# Shaping a nanobody against a bacterial four-helix bundle

The target is a bacterial four-helix bundle protein, possibly one domain of a larger chain. The site spans two helical stretches and the tail that follows them, mixing nonpolar surface with positively charged side chains.

Target sequence: MKNIAAEKSYAFAVKIVQLCRKTSDLHRESVLTRQLLRSGTSIGANVEEAIGGQSRRDFASKIGIAYKEARETHYWLRLLQDSGIIEEETARRYLEDCQELKRILAATLLTINGTRSR

Starting nanobody: EVQLLESGGGEVQPGGSLRLSCAASGFTDDDDLLSWYRQAPGKQREWVSVIFSGGFQLYAESVKGRFTISRDNAKNTLYLQMSSLRAEDTAVYYCAKVIQRGFFFEFYWGQGTLVTVKP

Co-folded model of the target and the binder:
Amino acid sequence: MKNIAAEKSYAFAVKIVQLCRKTSDLHRESVLTRQLLRSGTSIGANVEEAIGGQSRRDFASKIGIAYKEARETHYWLRLLQDSGIIEEETARRYLEDCQELKRILAATLLTINGTRSR
Amino acid sequence: EVQLLESGGGEVQPGGSLRLSCAASGFTDDDDLLSWYRQAPGKQREWVSVIFSGGFQLYAESVKGRFTISRDNAKNTLYLQMSSLRAEDTAVYYCAKVIQRGFFFEFYWGQGTLVTVKP
């Protein structure tokens, strides 16, 4: 069975690790890069926990955390771009990927949380 | 205080069109999600469509290509343009404002408007 959120969030995490390594090497900036690394890799970690969950409520909770982490990651990417730490064109690609993840996670939550009757 | 009021429901023939409106009051955040849901008799409420603050739109597969969600920010109104309507689209349609509270989505629902597609 194919899980698009798991696949894309893992691929994104790999890209985030690569970006954070390059950024640390080039700019010797570790504090902001560490924040990006944590949030960017947490998206997929929480999606994996959701898949392994025991209930619909547990699944929704973990996807909600993943969505929150995706919003935080978008913030760090914008900050690094606007502060000149990463190049605008590089940041744009990561921001686009992050937005795609946010949309997938939001649609999942809207489907899960909104389908219950009262 | 968030209040949502749907209108525009009614009876329509198969293949027909109908436009639903949802007037929203209260505060609006750029991150709020505005959505349409529907509930057919005897079935669970199901997601229909969402529009993001940036204008990006998503649709359930069952309505893709036939329904269009839109928002008029000046009027603080959400719309659902329905076309090529089928009997299975008969349902009470709800608009929802969805706010992220930490790691939970909090839903604010309207009262619903009935759409009936006559055979």
């Amino acid at each position: 069975m194919k899980n698009i959120a798991a696949e894309k969030s893992y691929a994104f995490a790999v890209k985030i690790v690569q970006l954070c390594r390059k950024t640390s090497d080039l700019h010797r900036e570790s504090v902001l890069t560490r924040q990006l690394l944590r949030s960017g890799t947490s998206i997929g970690a929480n999606v994996e926990e959701a898949i392994g969950g025991q209930s619909r409520r547990d699944f929704a909770s973990k996807i909600g955390i993943a969505y929150k982490e995706a919003r935080e990651t978008h913030y760090w990417l914008r900050l690094l771009q606007d502060s000149g730490i990463i190049e605008e064109e590089t940041a744009r690609r990561y921001l686009e990927d992050c937005q795609e993840l946010k949309r997938i996670l939001a649609a999942t939550l809207l489907t899960i949380n909104g389908t219950r009757s009262r | 205080e968030v209040q949502l009021l749907e209108s525009g429901g009614g009876e329509v023939q198969p293949g027909g069109s109908l436009r639903l409106s949802c007037a929203a009051s209260g505060f609006t955040d750029d991150d709020d999600l505005l959505s349409w849901y529907r509930q057919a008799p005897g079935k669970q409420r199901e997601w229909v469509s969402v529009i993001f603050s940036g204008g990006f739109q998503l649709y359930a597969e069952s309505v893709k290509g036939r329904f269009t969600i839109s928002r008029d920010n000046a009027k603080n109104t959400l719309y659902l343009q329905m076309s090529s309507l089928r009997a299975e689209d008969t349902a009470v349609y709800y608009c929802a404002k969805v706010i992220q509270r930490g790691f939970f989505f909090e839903f604010y629902w309207g009262q619903g408007t009935l759409v009936t597609v006559k055979p």

All structures and binding outcomes here are computed predictions, not measurements. Numbering is sequential along each chain, not by an antibody scheme. Target residues are marked as such; all others belong to the binder, whose framework carries three loops, CDR1 to CDR3. Each candidate modifies the baseline, the best design so far.

## Ser35 to Trp, Phe56 to Gln, Gln100 to Leu, Phe103 to His

Ser35 has no steady contact. Phe56 touches target Arg103, Gln100 target Tyr67 and Arg71, and Phe103 target Ile65. How is affinity expected to change?

It falls sharply, and no reliable binding pose emerges. Crowding at 35 or losing Gln100's hydrogen bond could contribute.

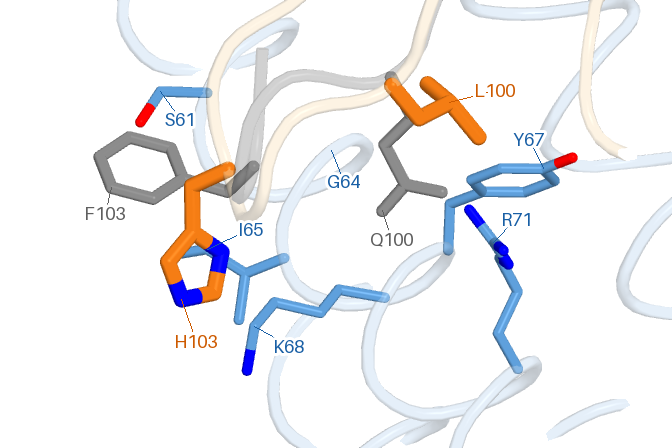
Phe103 to His and Gln100 to Leu on the baseline pose (old side chains gray, new orange), with target Ile65, Tyr67 and Arg71 in blue. These views use one predicted model apiece and draw its polar contacts as dashes; only those that persist from model to model count as bonds in the text.

## Val98 to Tyr, Phe103 to Gly, Phe107 to Leu

In CDR3, Val98 and Phe107 meet target Leu110, and Phe103 meets target Ile65. Would you expect these changes to loosen the binder's hold?

Yes, the predicted hold is far looser, with no dependable placement. Resizing two side chains around target Leu110 may spoil their fit.

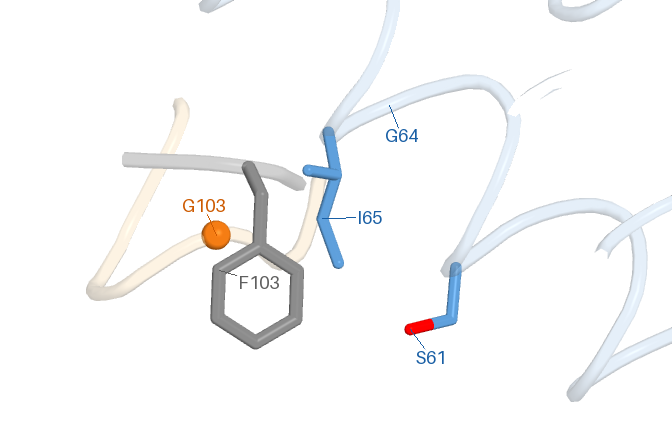
Phe103 to Gly beside target Ser61, Gly64 and Ile65.

## Ser35 to Glu, Phe56 to Ser

CDR1's Ser35 has no regular partner, while CDR2's Phe56 rests against target Arg103. Is this candidate predicted to outperform the baseline?

No, it underperforms badly and cannot be placed confidently. A partly buried charge at 35 is one possible cause.

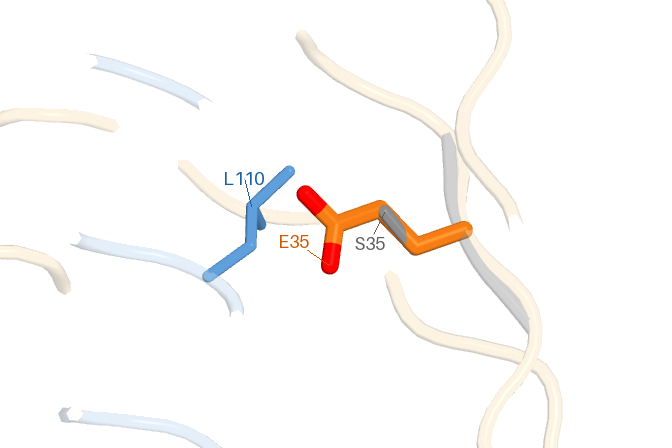
Ser35 to Glu on the baseline pose, near target Leu110.

## Ser35 to Ile, Leu58 to Asn, Gly102 to Met

Leu58 contacts target Arg103, Gly102 grazes target Lys68, and Ser35 lacks a partner. What do these changes do to predicted binding?

They impair it severely, leaving the pose uncertain. All three candidates that enlarge Ser35 fare badly, suggesting limited room, though none isolates that change.

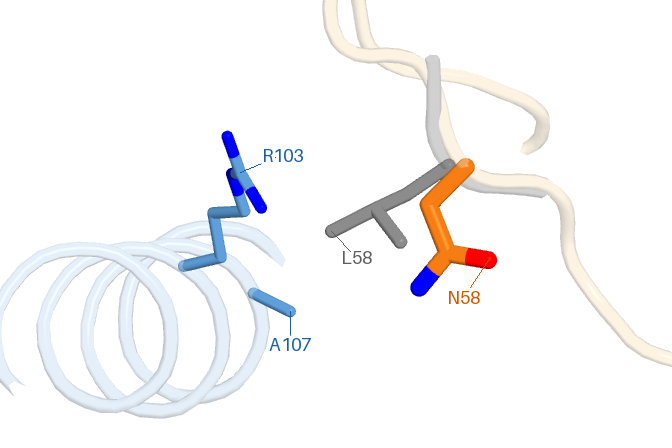
Leu58 to Asn on the baseline pose, near target Arg103 and Ala107.

## Thr28 to Leu, Phe103 to Thr, Phe104 to Tyr

Of these, only Phe103 touches the target, at its Ile65. Do the changes improve the modelled fit?

Yes, predicted binding improves, and all three carry forward. Thr103 meets target Gly64 as well as target Ile65, while the others make no steady contact. A smaller side chain may sit closer to the helix where glycine leaves space.

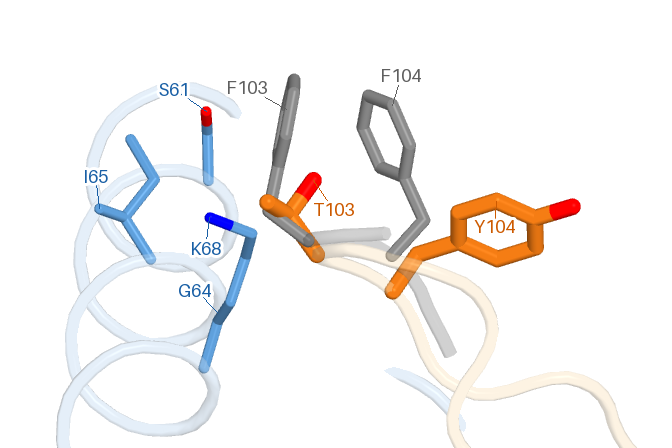
Phe103 to Thr and Phe104 to Tyr, with target Gly64, Ile65 and Lys68.

## Gly54 to Asp, Phe56 to Val

In CDR2, Gly54 has no partner and Phe56 leans on target Arg103. Does this pair compromise predicted binding?

No, it is an improvement and becomes the baseline. Asp54 forms a salt bridge with target Arg103, and Val56 preserves the packing there. The added charge pairing probably helps.

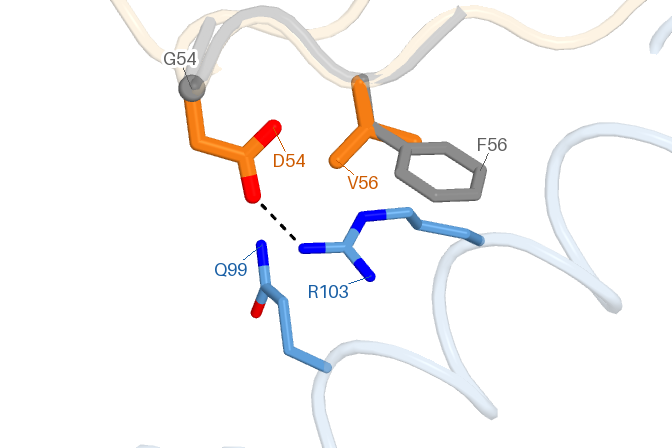
Phe56 to Val and Gly54 to Asp, with target Gln99 and Arg103.

## Leu33 to Glu, Ser53 to Lys, Gln100 to Asp

Leu33 touches target Leu110, and Ser53 has no partner. Gln100 lies against target Tyr67 and hydrogen-bonds to target Arg71. What affinity change is expected?

An increase, and all three changes stay. Asp100 hydrogen-bonds to target Tyr67 and takes over Asp31's salt bridge to target Arg71. Phe105's backbone gains a hydrogen bond to target Asn113, and Thr103 trades target Ile65 for target Lys68. Neither Glu33 nor Lys53 makes steady contact, so the acid at 100 seems the likeliest contributor.

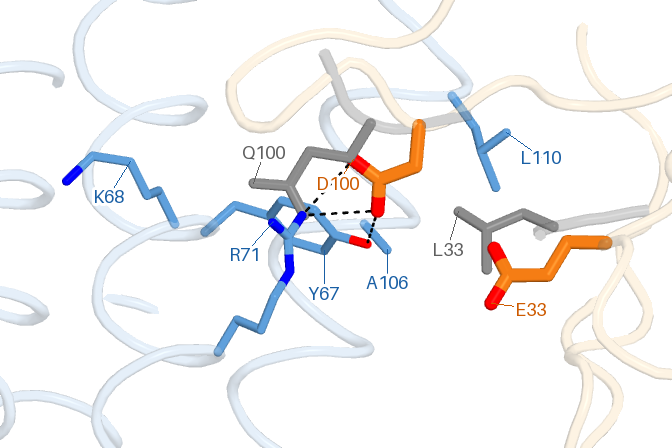
Gln100 to Asp and Leu33 to Glu, with target Tyr67, Arg71 and Leu110.

## Leu34 to Met, Gln57 to Thr, Arg101 to His

These residues, one from each loop, have no steady target contact. Would you expect changing them to loosen the hold?

Yes, the modelled hold loosens. The replacements also lack partners, so contacts do not explain the loss.

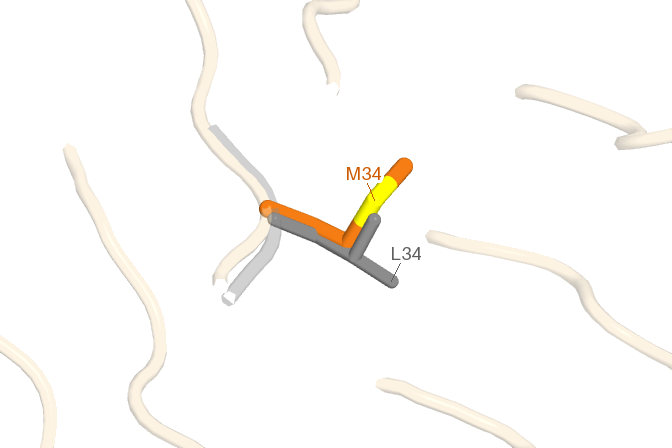
Leu34 to Met, with no target residue nearby.

## Asp29 to Val, Leu34 to Met, Arg101 to His

Again, none of the original residues engages the target. Does this candidate outperform the baseline in predicted binding?

No, they perform about alike, and the baseline stands. The new residues find no partners, though Phe105 gains packing against target Asn113. Met34 and His101 appear tolerable in this combination.

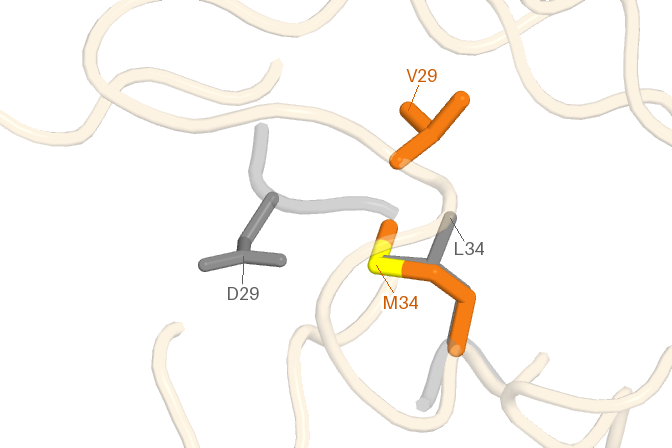
Asp29 to Val and Leu34 to Met, with the baseline overlaid on the candidate's pose and no target residue nearby.

## Asp29 to Val, Asp30 to Arg, Glu33 to Met, Gln57 to Thr

Three CDR1 acids and a CDR2 glutamine change, none with a steady target partner. What happens to computed binding?

It is enhanced, and all four changes join the baseline. No new contact explains this. Thinning a cluster of negative charges might favor a useful loop shape.

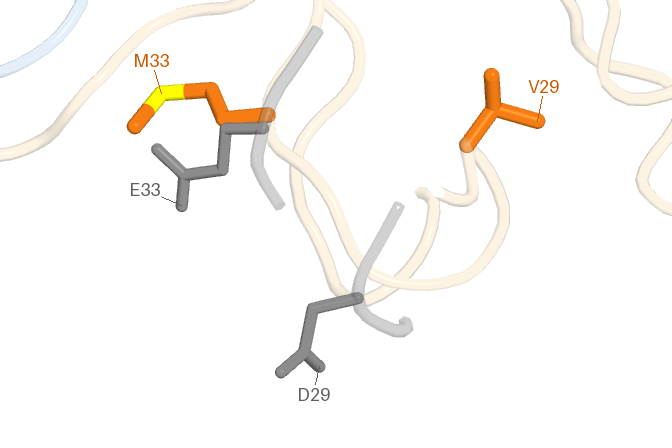
Glu33 to Met and Asp29 to Val, with no target residue nearby.

## Leu34 to Met, Leu58 to Ala, Glu106 to Asp

Only Leu58 has a partner here, target Arg103. Does the modelled interface become more complementary?

No, predicted binding is essentially unchanged, and the baseline stays. Ala58 loses the contact, while Asp106 just brushes target Arg118. Leu58's packing seems dispensable.

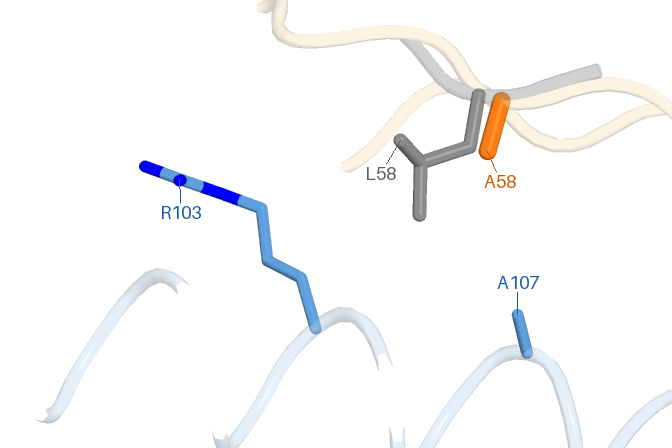
Leu58 to Ala beside target Arg103 and Ala107.

## Asp54 to Glu, Val56 to Glu, Phe107 to Val

Asp54 and Val56 hold target Arg103, while Phe107 covers target Leu110, Asn113 and Gly114. Do these changes compromise predicted binding?

Yes, they do. Glu56 takes over the salt bridge from position 54 and hydrogen-bonds to target Gln99, but Val107 reaches only target Asn113. At target Gly114, Arg45's hydrogen bond gives way to simple packing and Trp109 loses contact. Losing the aromatic cover may outweigh the polar gains.

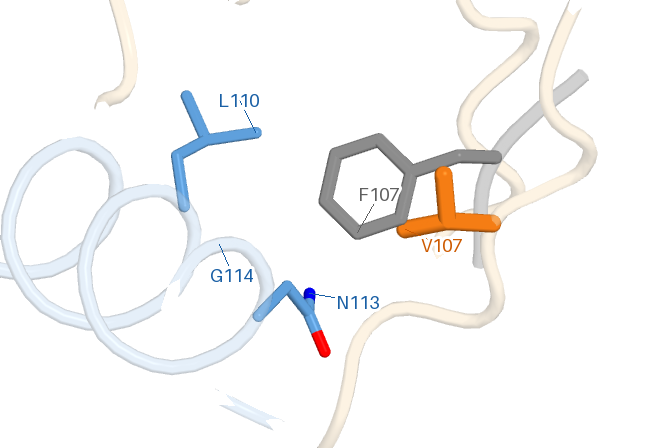
Phe107 to Val beside target Leu110, Asn113 and Gly114.

## Val50 to Met, Asp54 to Tyr, Gly102 to Gln, Phe107 to Ser

Val50 and Phe107 contact target Leu110, Asp54 pairs with target Arg103, and Gly102 skims the other helix. What is the expected effect on affinity?

A large decrease. Met50 keeps its contact and Gln102 still only skims, but Tyr54 loses the salt bridge, and Phe52 and Val56 disengage. Ser107 offers just a hydrogen bond to target Asn113. Weakening two anchors together probably explains the drop.

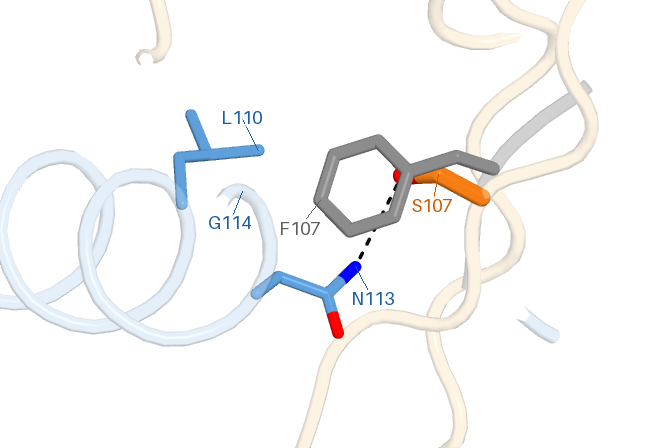
Phe107 to Ser beside target Leu110, Asn113 and Gly114.

## Gly102 to Asp, Phe105 to Ile

Gly102 makes only glancing contacts, whereas Phe105 spans target Tyr67, Ala106, Leu109 and Leu110. Would you expect a looser hold?

Yes, the predicted hold loosens greatly, although Asp102 meets target Lys68 and forms a salt bridge with target Arg71. Ile105 touches target Leu109, Leu110 and Asn113, all on one helix. Bridging both helices may require the ring, or the loop may need glycine's flexibility.

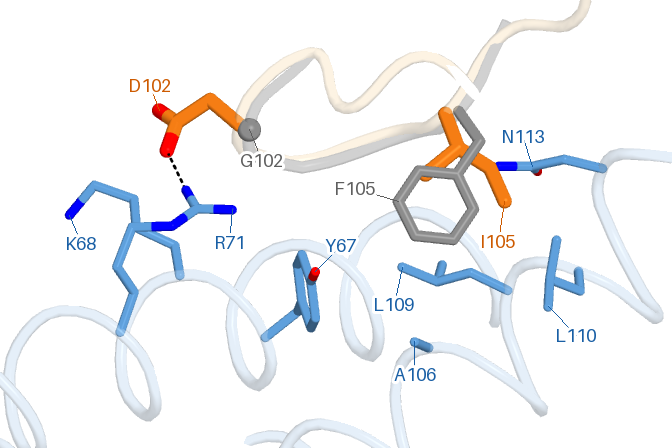
Phe105 to Ile and Gly102 to Asp, with target Tyr67, Arg71, Leu109 and Leu110.

## Leu58 to Ala, Ile99 to Val

Leu58 rests on target Arg103, and Ile99 has no steady target contact. Is this candidate predicted to beat the baseline?

No, it underperforms. Neither replacement engages the target. Since Ala58 is tolerated in an earlier candidate, suspicion falls on Val99, which may support CDR3 less well.

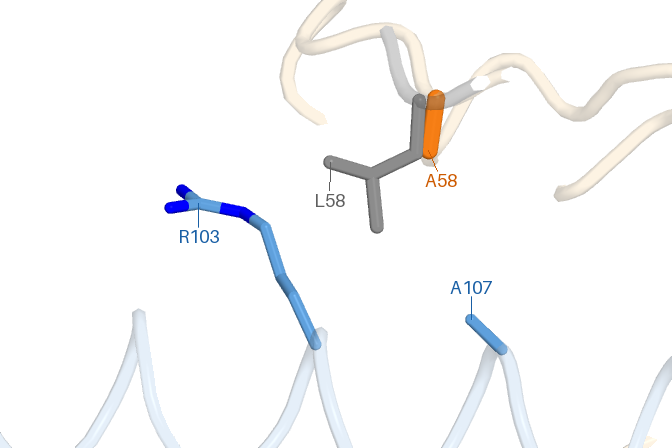
Leu58 to Ala, with target Arg103 and Ala107.

## Val56 to Gly, Arg101 to Gly

Val56 sits against target Arg103, while Arg101 has no partner. What do two glycines do to modelled binding?

They impair it. Gly56 scarcely reaches target Arg103, although Asp54 gains a hydrogen bond to target Gln99. Lost packing and floppier loops are both plausible causes.

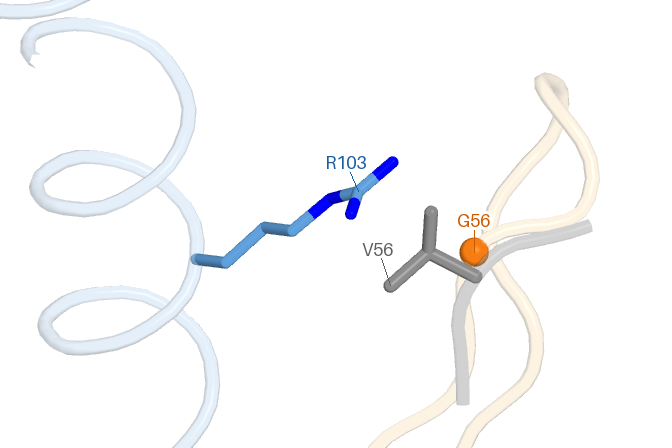
Val56 to Gly beside target Arg103.

## Ile99 to Arg, Asp100 to Asn, Thr103 to Tyr

Asp100 bonds to target Tyr67 and Arg71, Thr103 meets target Gly64 and Lys68, and Ile99 lacks a partner. Does the fit improve?

No, predicted binding becomes far worse. Neutral Asn100 only grazes the former partners, Tyr103 shifts to target Ile65, and Arg99 makes no steady contact. The lost charge likely matters, perhaps alongside renewed bulk at 103.

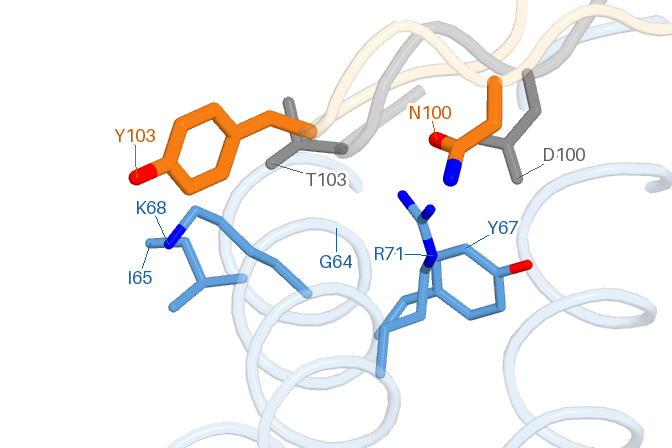
Thr103 to Tyr and Asp100 to Asn, with target Gly64, Ile65, Tyr67 and Arg71.

## Phe52 to Gln, Asp100 to Trp

Phe52 covers target Arg103 and Ala106, and Asp100 anchors at target Tyr67 and Arg71. Is binding predicted to suffer?

Yes, it is. Trp100 spreads across target Gly64, Tyr67, Lys68, Arg71 and Leu109 but cannot form a salt bridge. Gln52 makes no steady contact, and Asp54 and Val56 release target Arg103. Broader packing apparently cannot repay these losses.

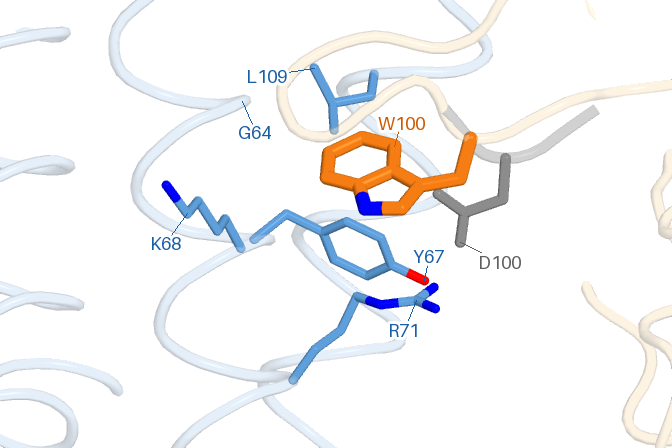
Asp100 to Trp among target Gly64, Tyr67, Lys68, Arg71 and Leu109.

## Asp32 to Asn, Leu58 to Ala, Glu106 to Asp

Leu58 touches target Arg103, while the two acids have no steady partners. What is the expected affinity change?

None to speak of, so the baseline stays. None of the replacements holds a contact, again suggesting that Leu58 contributes little.

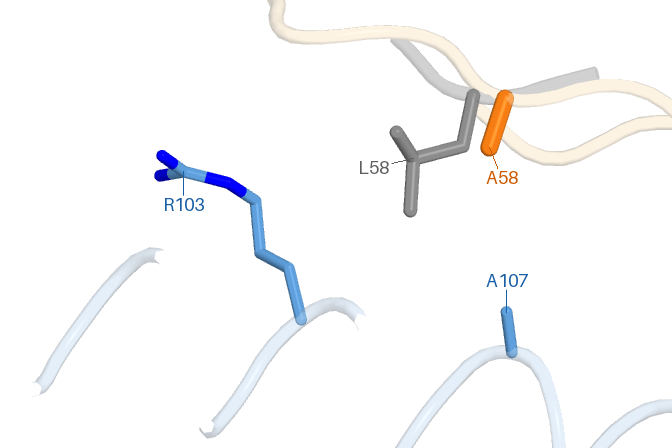
Leu58 to Ala near target Arg103 and Ala107.

## What the predictions favor

The best design carries Leu28, Val29, Arg30, Met33, Lys53, Asp54, Val56, Thr57, Asp100, Thr103 and Tyr104. It is predicted to bind far better than the start, with a confidently modelled interface.

Final nanobody: EVQLLESGGGEVQPGGSLRLSCAASGFLVRDDMLSWYRQAPGKQREWVSVIFKDGVTLYAESVKGRFTISRDNAKNTLYLQMSSLRAEDTAVYYCAKVIDRGTYFEFYWGQGTLVTVKP

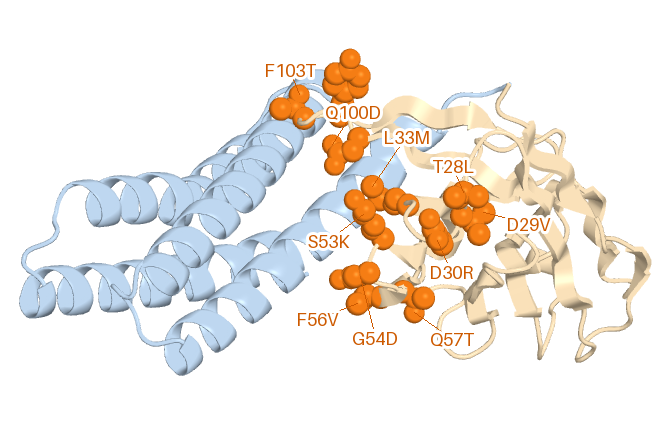
The final complex, with the target pale blue, the binder pale orange and the changed side chains as orange spheres.

Because changes come in groups, preferences at single positions remain inferences. The predictions favor nonpolar cover for target Leu110 from Trp47, Val50, Val98, Phe105 and Phe107, while framework Tyr37 and Arg45 hydrogen-bond to the target backbone. Beside that patch, they favor short acids facing arginines: Asp100 at target Arg71, and Asp54 at target Arg103, supported by packing from Phe52 and Val56. A compact residue at binder position 103 appears to suit the surface at target Gly64.

The predictions argue against enlarging Ser35, replacing Ile99, removing either anchoring acid, or giving up the rings at binder positions 52, 105 and 107, even when new contacts appear elsewhere.